The binder covers a mixed surface on a barnase inhibitor from Pseudonocardiaceae: a helix near the N-terminus that carries a phenylalanine among charged residues, a strand rich in histidine and proline, neighboring loops and an acidic patch. It is a 78-residue minibinder that meets this surface with its first and third helices. All structures and binding effects described here are computed, and nothing has been measured.

Target sequence: MSEAKKSEVDKAFARGAHPHPIDRGRTLDMASTLDAIAEALSFPDYFGKNLDALYDCLTDLSWLPPGEHVLIWSGSSVLKDRDPKAYLAVRSVLSDAQRALGPSGDRTDSRRLTVVLPD

Starting binder: SEPRALRETLALAARYYSMIRDQLEKGAGRGDFDRAVEEFKKQFLAIAKKNGLSEKKTEQYLAYYVHIFRLEFREYLD

In silico complex, binder last:
């Protein structure tokens, strides 16, 4: 477990956010990366395992507690090195979802997504 | 209230995350981890019930925190 990942989990808890570390060694190709993200964020069983389905789930998060959810991808360089096109596509969806949720003044029922790559 | 339940259960999870990490780094084993998780579950359920969190949400949120602990400390658990 990297020191950088522990720091991000601790930071999330300290600010009242919910950490979601991606399982290390799982992000080897598109399919395994989608699975690893789905597990980290507890996606429902109907998850379609494609980039559009990923975006839809990332911008929903209704199965999780309200508040900030921090997706921690400490092994992202593995996918970057093995399949740079898949890496960029996944990064793009994560970025779009984070922006789509954005900061919210209504903390009672809202969810926010923060993505960190502590490599 | 639900906001209180969420705040208190998150604080509980943060404390158990730190405690479990410290124990495992000092050589605690799978049995110690399992006992800590079971104690976390008991306290989680008590907070949820006391503050009126629905059974569905209680199950969902508890599963989330237990998953985080198992994932974060997997290297100690084989």
């Amino acid at each position: 477990m990297s020191e950088a990942k522990k720091s991000e989990v601790d930071k999330a808890f300290a600010r009242g956010a919910h950490p979601h570390p991606i399982d290390r060694g799982r992000t080897l190709d598109m399919a395994s990366t989608l699975d690893a993200i789905a597990e980290a964020l507890s996606f429902p069983d109907y998850f379609g395992k494609n980039l559009d389905a990923l975006y839809d789930c990332l911008t929903d998060l209704s199965w999780l507690p309200p508040g900030e959810h921090v997706l921690i991808w400490s092994g992202s360089s593995v996918l970057k090195d093995r399949d740079p096109k898949a890496y960029l596509a996944v990064r793009s969806v994560l970025s779009d979802a984070q922006r789509a949720l954005g900061p919210s003044g209504d903390r009672t029922d809202s969810r926010r997504l923060t993505v960190v790559l502590p490599d | 209230s639900e906001p209180r339940a969420l705040r208190e259960t998150l604080a509980l999870a943060a404390r158990y995350y730190s405690m479990i990490r410290d124990q495992l780094e000092k050589g605690a084993g799978r049995g110690d981890f399992d006992r800590a998780v079971e104690e976390f579950k008991k306290q989680f359920l008590a907070i949820a019930k006391k503050n009126g969190l629905s059974e569905k949400k209680t199950e969902q949120y508890l599963a989330y925190y237990v998953h985080i602990f198992r994932l974060e400390f997997r290297e100690y658990l084989d």

At the start, binder helix 1 lies against target V9, F13, G16, H18 and P66 and forms salt bridges with K6 and D10. Helix 3 follows the target from H18 to D23 and also reaches M1, K5, E39, L64 and P65. Each round makes one swap in the current lead, the best design so far, which is initially the starting binder.

## Round 1: L10A

L10A shortens a helix 1 leucine that rests against target F13, G16 and H18. The calculation is indifferent, and the swap is not kept. Alanine only grazes G16, while binder Y61 and Y64 pick up contacts with target P66 and L64, respectively, which may offset the lost packing.

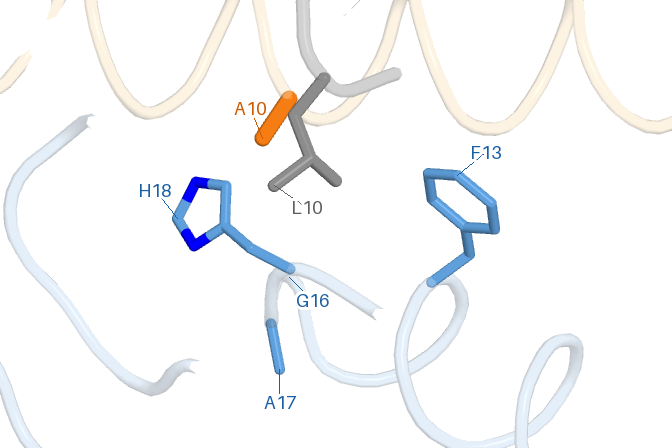
L10A beside target F13, G16, A17 and H18, with the old side chain gray, the new one orange and target residues blue. These views use one predicted model apiece and draw its polar contacts as dashes; a bond that most other predictions lack is treated as absent in the text.

## Round 2: A14M

Binder A14, on helix 1, touches target F13, and A14M lengthens it. The variant ranks level with the current lead, which stays. Methionine meets the same ring and finds no further partner, so the extra bulk appears to add little.

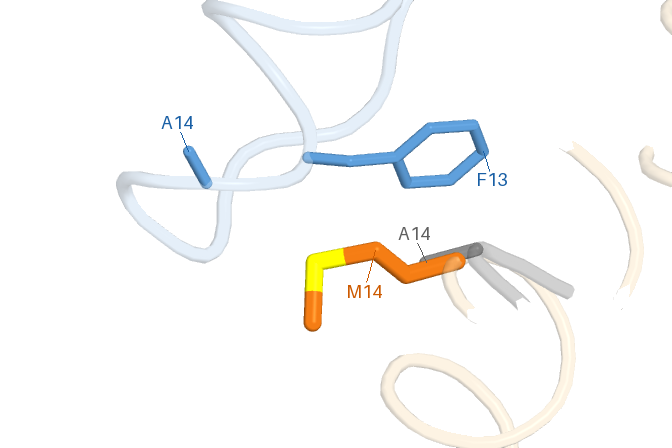
Binder swap A14M with the target's F13 and A14.

## Round 3: E72N

E72N replaces a helix 3 glutamate that forms a salt bridge with target K5 and lies against M1 and P21. The calculation has no preference, so glutamate remains. Asparagine retains only the P21 contact. The salt bridge may be dispensable, or new hydrogen bonds, such as that from binder Y64 to target H20, may compensate.

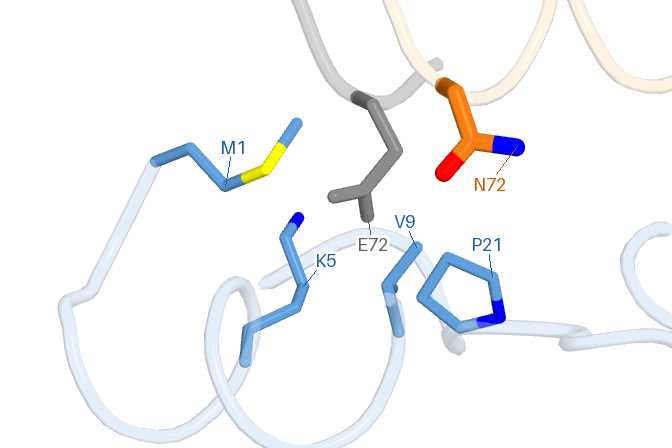
E72N near target M1, K5, V9 and P21.

## Round 4: Y17T

On helix 1, Y17T exchanges a tyrosine covering target V9 and F13 for a small branched residue. The result is neutral and the current lead is unchanged. Threonine loses V9 but still reaches F13, suggesting that a full aromatic ring is not essential here.

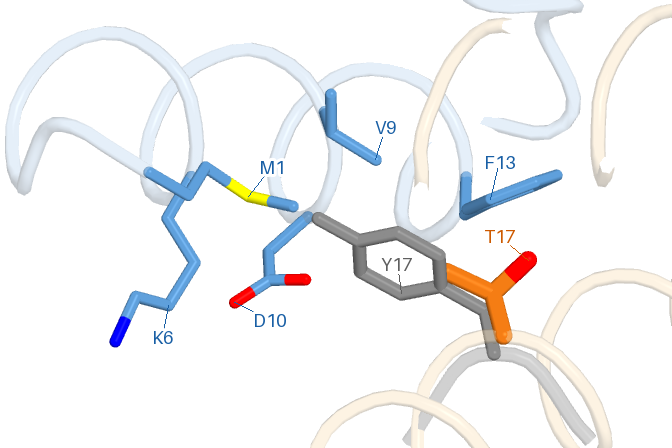
Y17T with target M1, K6, V9, D10 and F13.

## Round 5: A13R

Binder A13, on helix 1, makes only glancing contact with target F13, and A13R puts a long, charged side chain there. This swap is strongly disfavored by the calculation and is dropped. Arginine lies against F13 and hydrogen-bonds to target H18 and the A17 backbone, but binder L10 loses G16 and H18, and binder A14 loses F13. It probably crowds its neighbors off the surface, at a cost the new bonds do not repay.

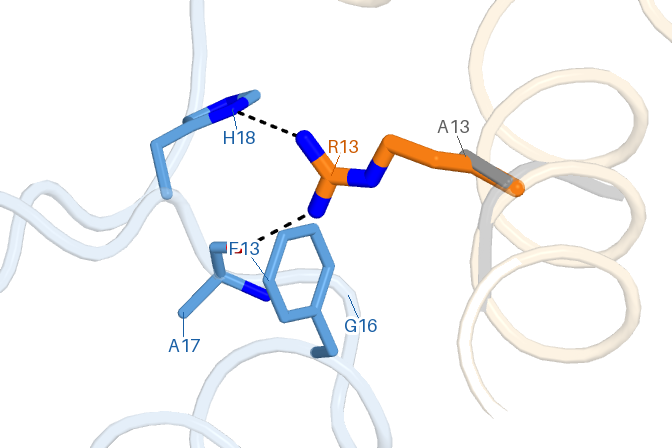
A13R with target F13, G16, A17 and H18, the old binder superimposed on the new pose.

## Round 6: E75M

E75M alters a helix 3 glutamate that touches target M1 and hydrogen-bonds to its backbone. The ranking hardly moves, and the swap is set aside. Methionine still touches M1 without the hydrogen bond, which seems to matter little, perhaps because chain ends tend to be mobile.

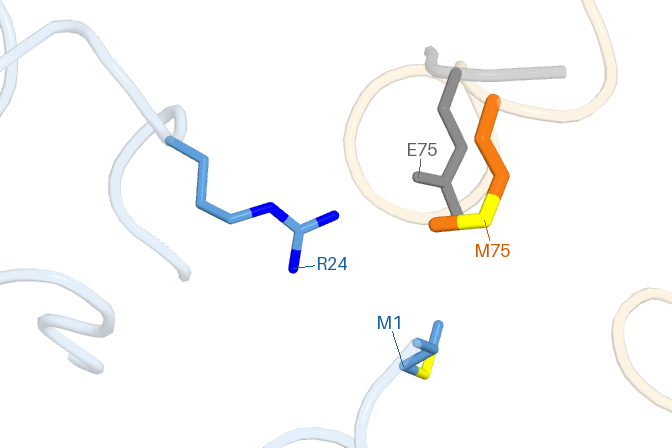
E75M near target M1 and R24.

## Round 7: G31D

G31D adds an acidic side chain on helix 2, at a position with no lasting target contact. It is neither favored nor disfavored, and glycine stays. Aspartate also finds no partner, as expected away from the interface.

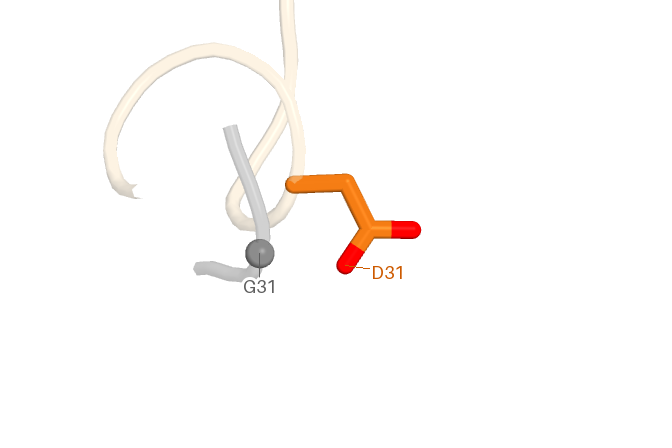
G31D, with no target residue close enough to draw.

## Round 8: L6Y

Binder L6, early in helix 1, sits against target loop residue P66, and L6Y makes it aromatic. The calculation strongly favors this swap, and the variant becomes the current lead. Tyrosine keeps the same partner, and a plausible explanation is that its flat ring suits proline better than a branched leucine does. Other contacts rearrange and may contribute: binder Y61 trades target L64 for P66, and binder L10 gains target A17.

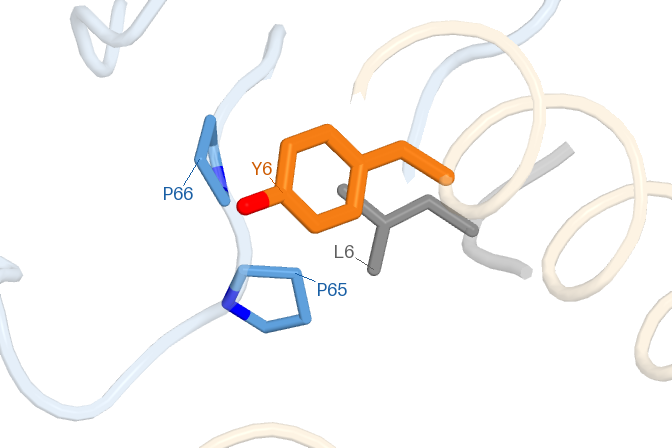
L6Y beside target P65 and P66.

## Round 9: Q60L

In the current lead, Q60 on helix 3 hydrogen-bonds to the backbone of target W63. Q60L removes its amide. The two designs rank about equally, so glutamine is retained. Leucine merely brushes W63, while binder Y61 regains target L64, possibly balancing the lost bond.

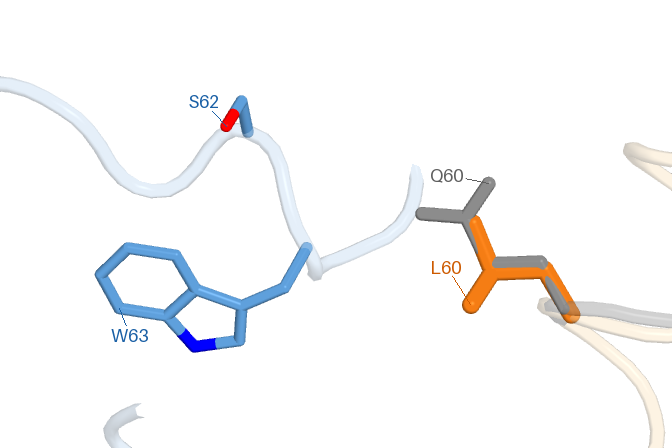
Q60L with target S62 and W63.

## Round 10: L10M

Binder L10 now contacts target F13, G16, A17 and H18, and L10M gives it a longer, unbranched chain. The swap is disfavored by the calculation and is not carried forward. Methionine reaches the same residues, but the pose shifts, with binder Y61 losing target P66 and binder Y64 losing P65. The longer chain may fit only by displacing the binder from that loop.

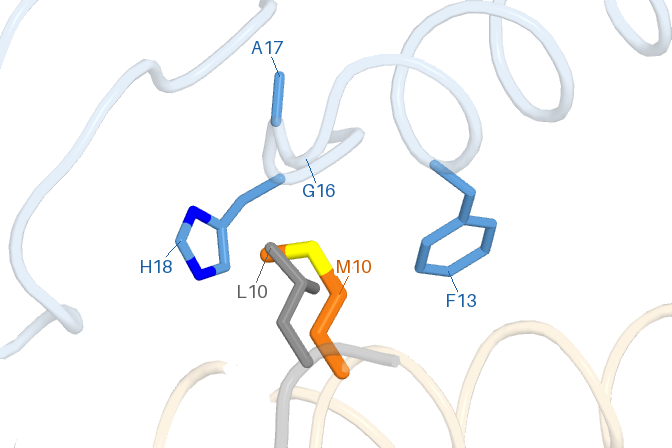
L10M against target F13, G16, A17 and H18.

## Round 11: R74K

R74K changes a helix 3 arginine that forms salt bridges with target D23 and E39, close to the like charge of R26. The calculation disfavors it, and arginine stays. Although still positive, lysine holds no stable contact with the target. The reach and broad hydrogen-bonding head of arginine probably matter more at this acidic patch than charge alone.

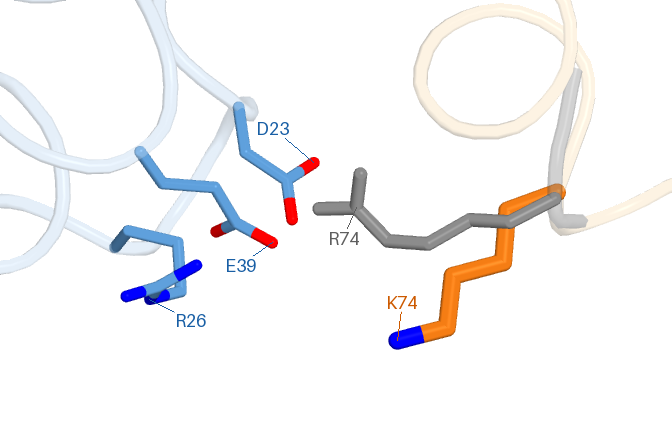
R74K among target D23, R26 and E39.

## Round 12: I68N

Binder I68, on helix 3, only skims target H20, A40 and S42 in the current lead. I68N substitutes a polar residue of similar size. It is favored by the calculation and joins L6Y in the current lead. Asparagine itself just grazes H20 and S42, but binder H67 gains a hydrogen bond to the target E39 backbone, and binder Y64 settles against H18. An amide may suit these polar surroundings better than a poorly packed hydrocarbon.

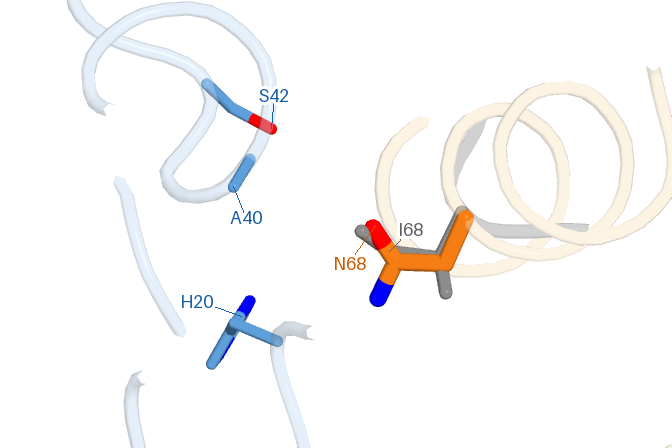
I68N near target H20, A40 and S42.

## Round 13: Y64W

Y64W enlarges a helix 3 tyrosine that lies against target H18, H20, L64 and P65 and hydrogen-bonds to the histidines. No clear preference emerges, and tyrosine is kept. Tryptophan preserves the packing and bonds to target S42 instead. Polar contacts elsewhere are both gained and lost, and either ring appears able to fill this site.

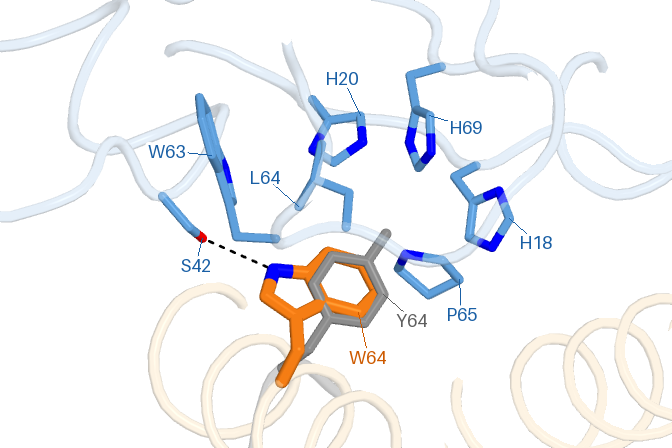
Y64W with target H18, H20, S42, W63, L64, P65 and H69.

## Round 14: T9N

Binder T9, on helix 1, has no persistent target partner, and T9N replaces its hydroxyl side chain with an amide. The calculation rates the designs alike, leaving the current lead in place. Asparagine likewise stays clear of the target, which probably explains the tolerance.

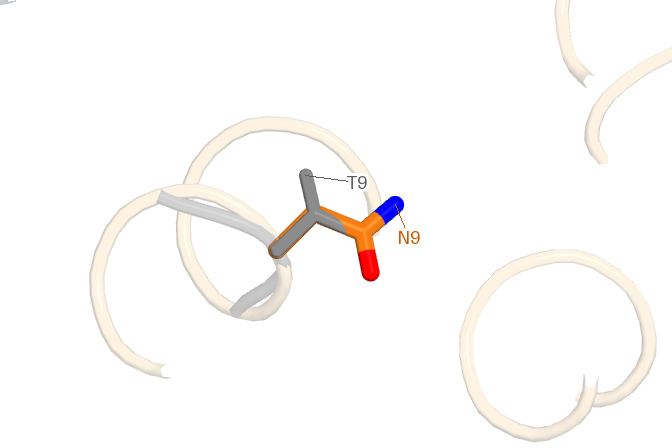
T9N, with no target residue within drawing distance.

## Round 15: R4E

R4E reverses the charge of a helix 1 residue that does not steadily engage the target. The effect is negligible, and the swap is not adopted. Glutamate makes no lasting contact either, so charge here seems to have little bearing on predicted binding.

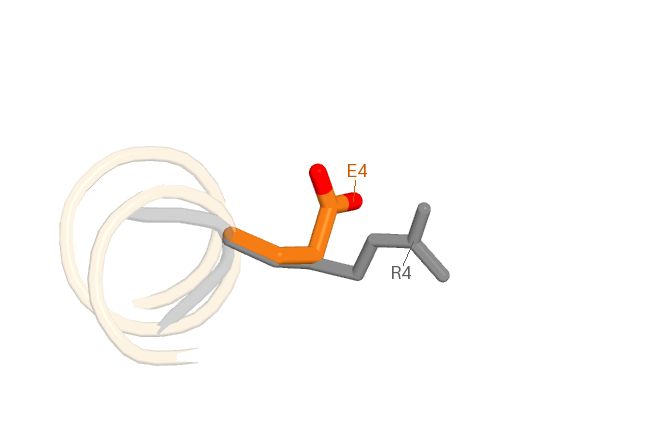
R4E, with no target residue near enough to show.

## Round 16: E72L

Binder E72 pairs with target K5 but also lies near the like charge of D23, and E72L makes it nonpolar. The variant roughly ties with the current lead, which stands. Leucine rests on target V9 and P21. That packing, with relief from repulsion, may offset the lost salt bridge; as with asparagine earlier, the position does not appear to need a charge.

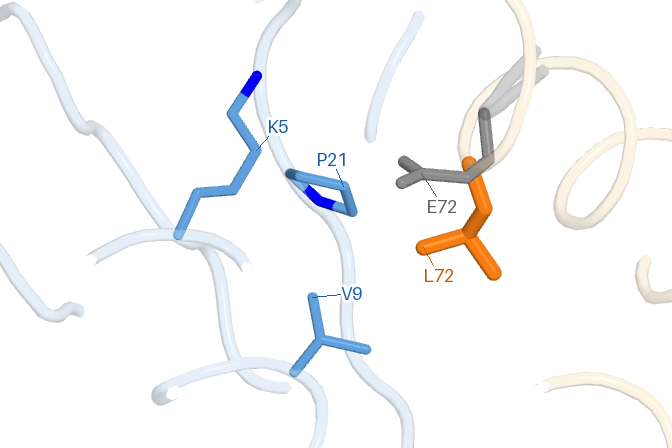
E72L beside target K5, V9 and P21.

## Round 17: L10Y

L10Y places an aromatic ring where the binder's leucine meets target F13, G16, A17 and H18. The calculation disfavors the change, so leucine remains. Tyrosine keeps those partners and adds a hydrogen bond to the A17 backbone, so the contacts do not explain the result. A size limit would fit the series, since alanine is tolerated in the starting binder while methionine and tyrosine lose ground in later designs.

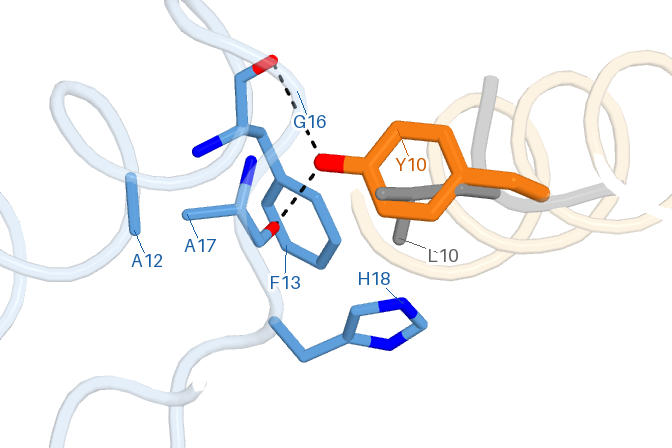
L10Y with target A12, F13, G16, A17 and H18.

## Round 18: Q60L

Q60L returns, now alongside binder N68, and again replaces the glutamine bonded to the target W63 backbone. The calculation is once more indifferent, and the swap is left out. Leucine makes only slight contact with W63, while binder Y61 gains target L64 and binder R74 loses its salt bridge to D23. In both settings, the glutamine's hydrogen bond seems expendable.

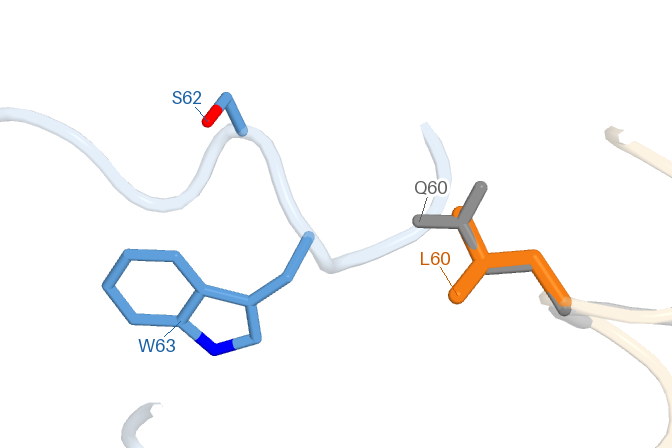
Q60L next to target S62 and W63.

## The resulting design

The best design overall is L6Y+I68N. It is strongly favored by the calculation over the starting binder, and its interface is predicted with confidence.

Final binder: SEPRAYRETLALAARYYSMIRDQLEKGAGRGDFDRAVEEFKKQFLAIAKKNGLSEKKTEQYLAYYVHNFRLEFREYLD

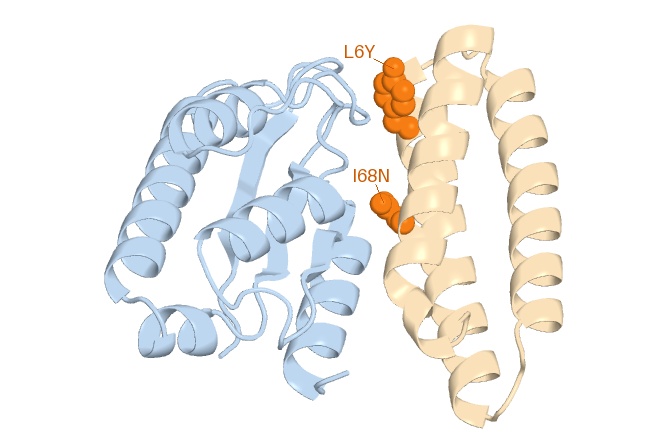
The whole final complex, with the target pale blue, the binder pale orange and the side chains of L6Y+I68N as orange spheres.

## What the target wants

On binder helix 1, the predictions favor tyrosine over leucine at position 6, against target P66, and compact side chains facing the target's F13 to H18 stretch. Leucine suits binder position 10 and alanine suits position 13. Methionine or tyrosine at 10, and especially arginine at 13, are best avoided, even where they add hydrogen bonds. Binder positions 14 and 17 also cover target F13 but tolerate the size changes tried. Binder R21 and E25 pair with target D10 and K6, though no swap tests their importance.

On helix 3, binder position 64 spans target H18, H20, L64 and P65, and tyrosine and tryptophan serve about equally. The predictions favor polar asparagine over isoleucine at 68, and arginine over lysine at 74, facing the acidic patch around target D23. The polar contacts of binder positions 60, 72 and 75 can each be given up with little predicted effect, and the swaps at 4, 9 and 31, off the interface, offer no gain. Overall, the predictions favor an aromatic ring on the target's proline loop, a polar residue beside its H20 and an arginine at its acidic patch, with no added bulk at binder positions 10 and 13.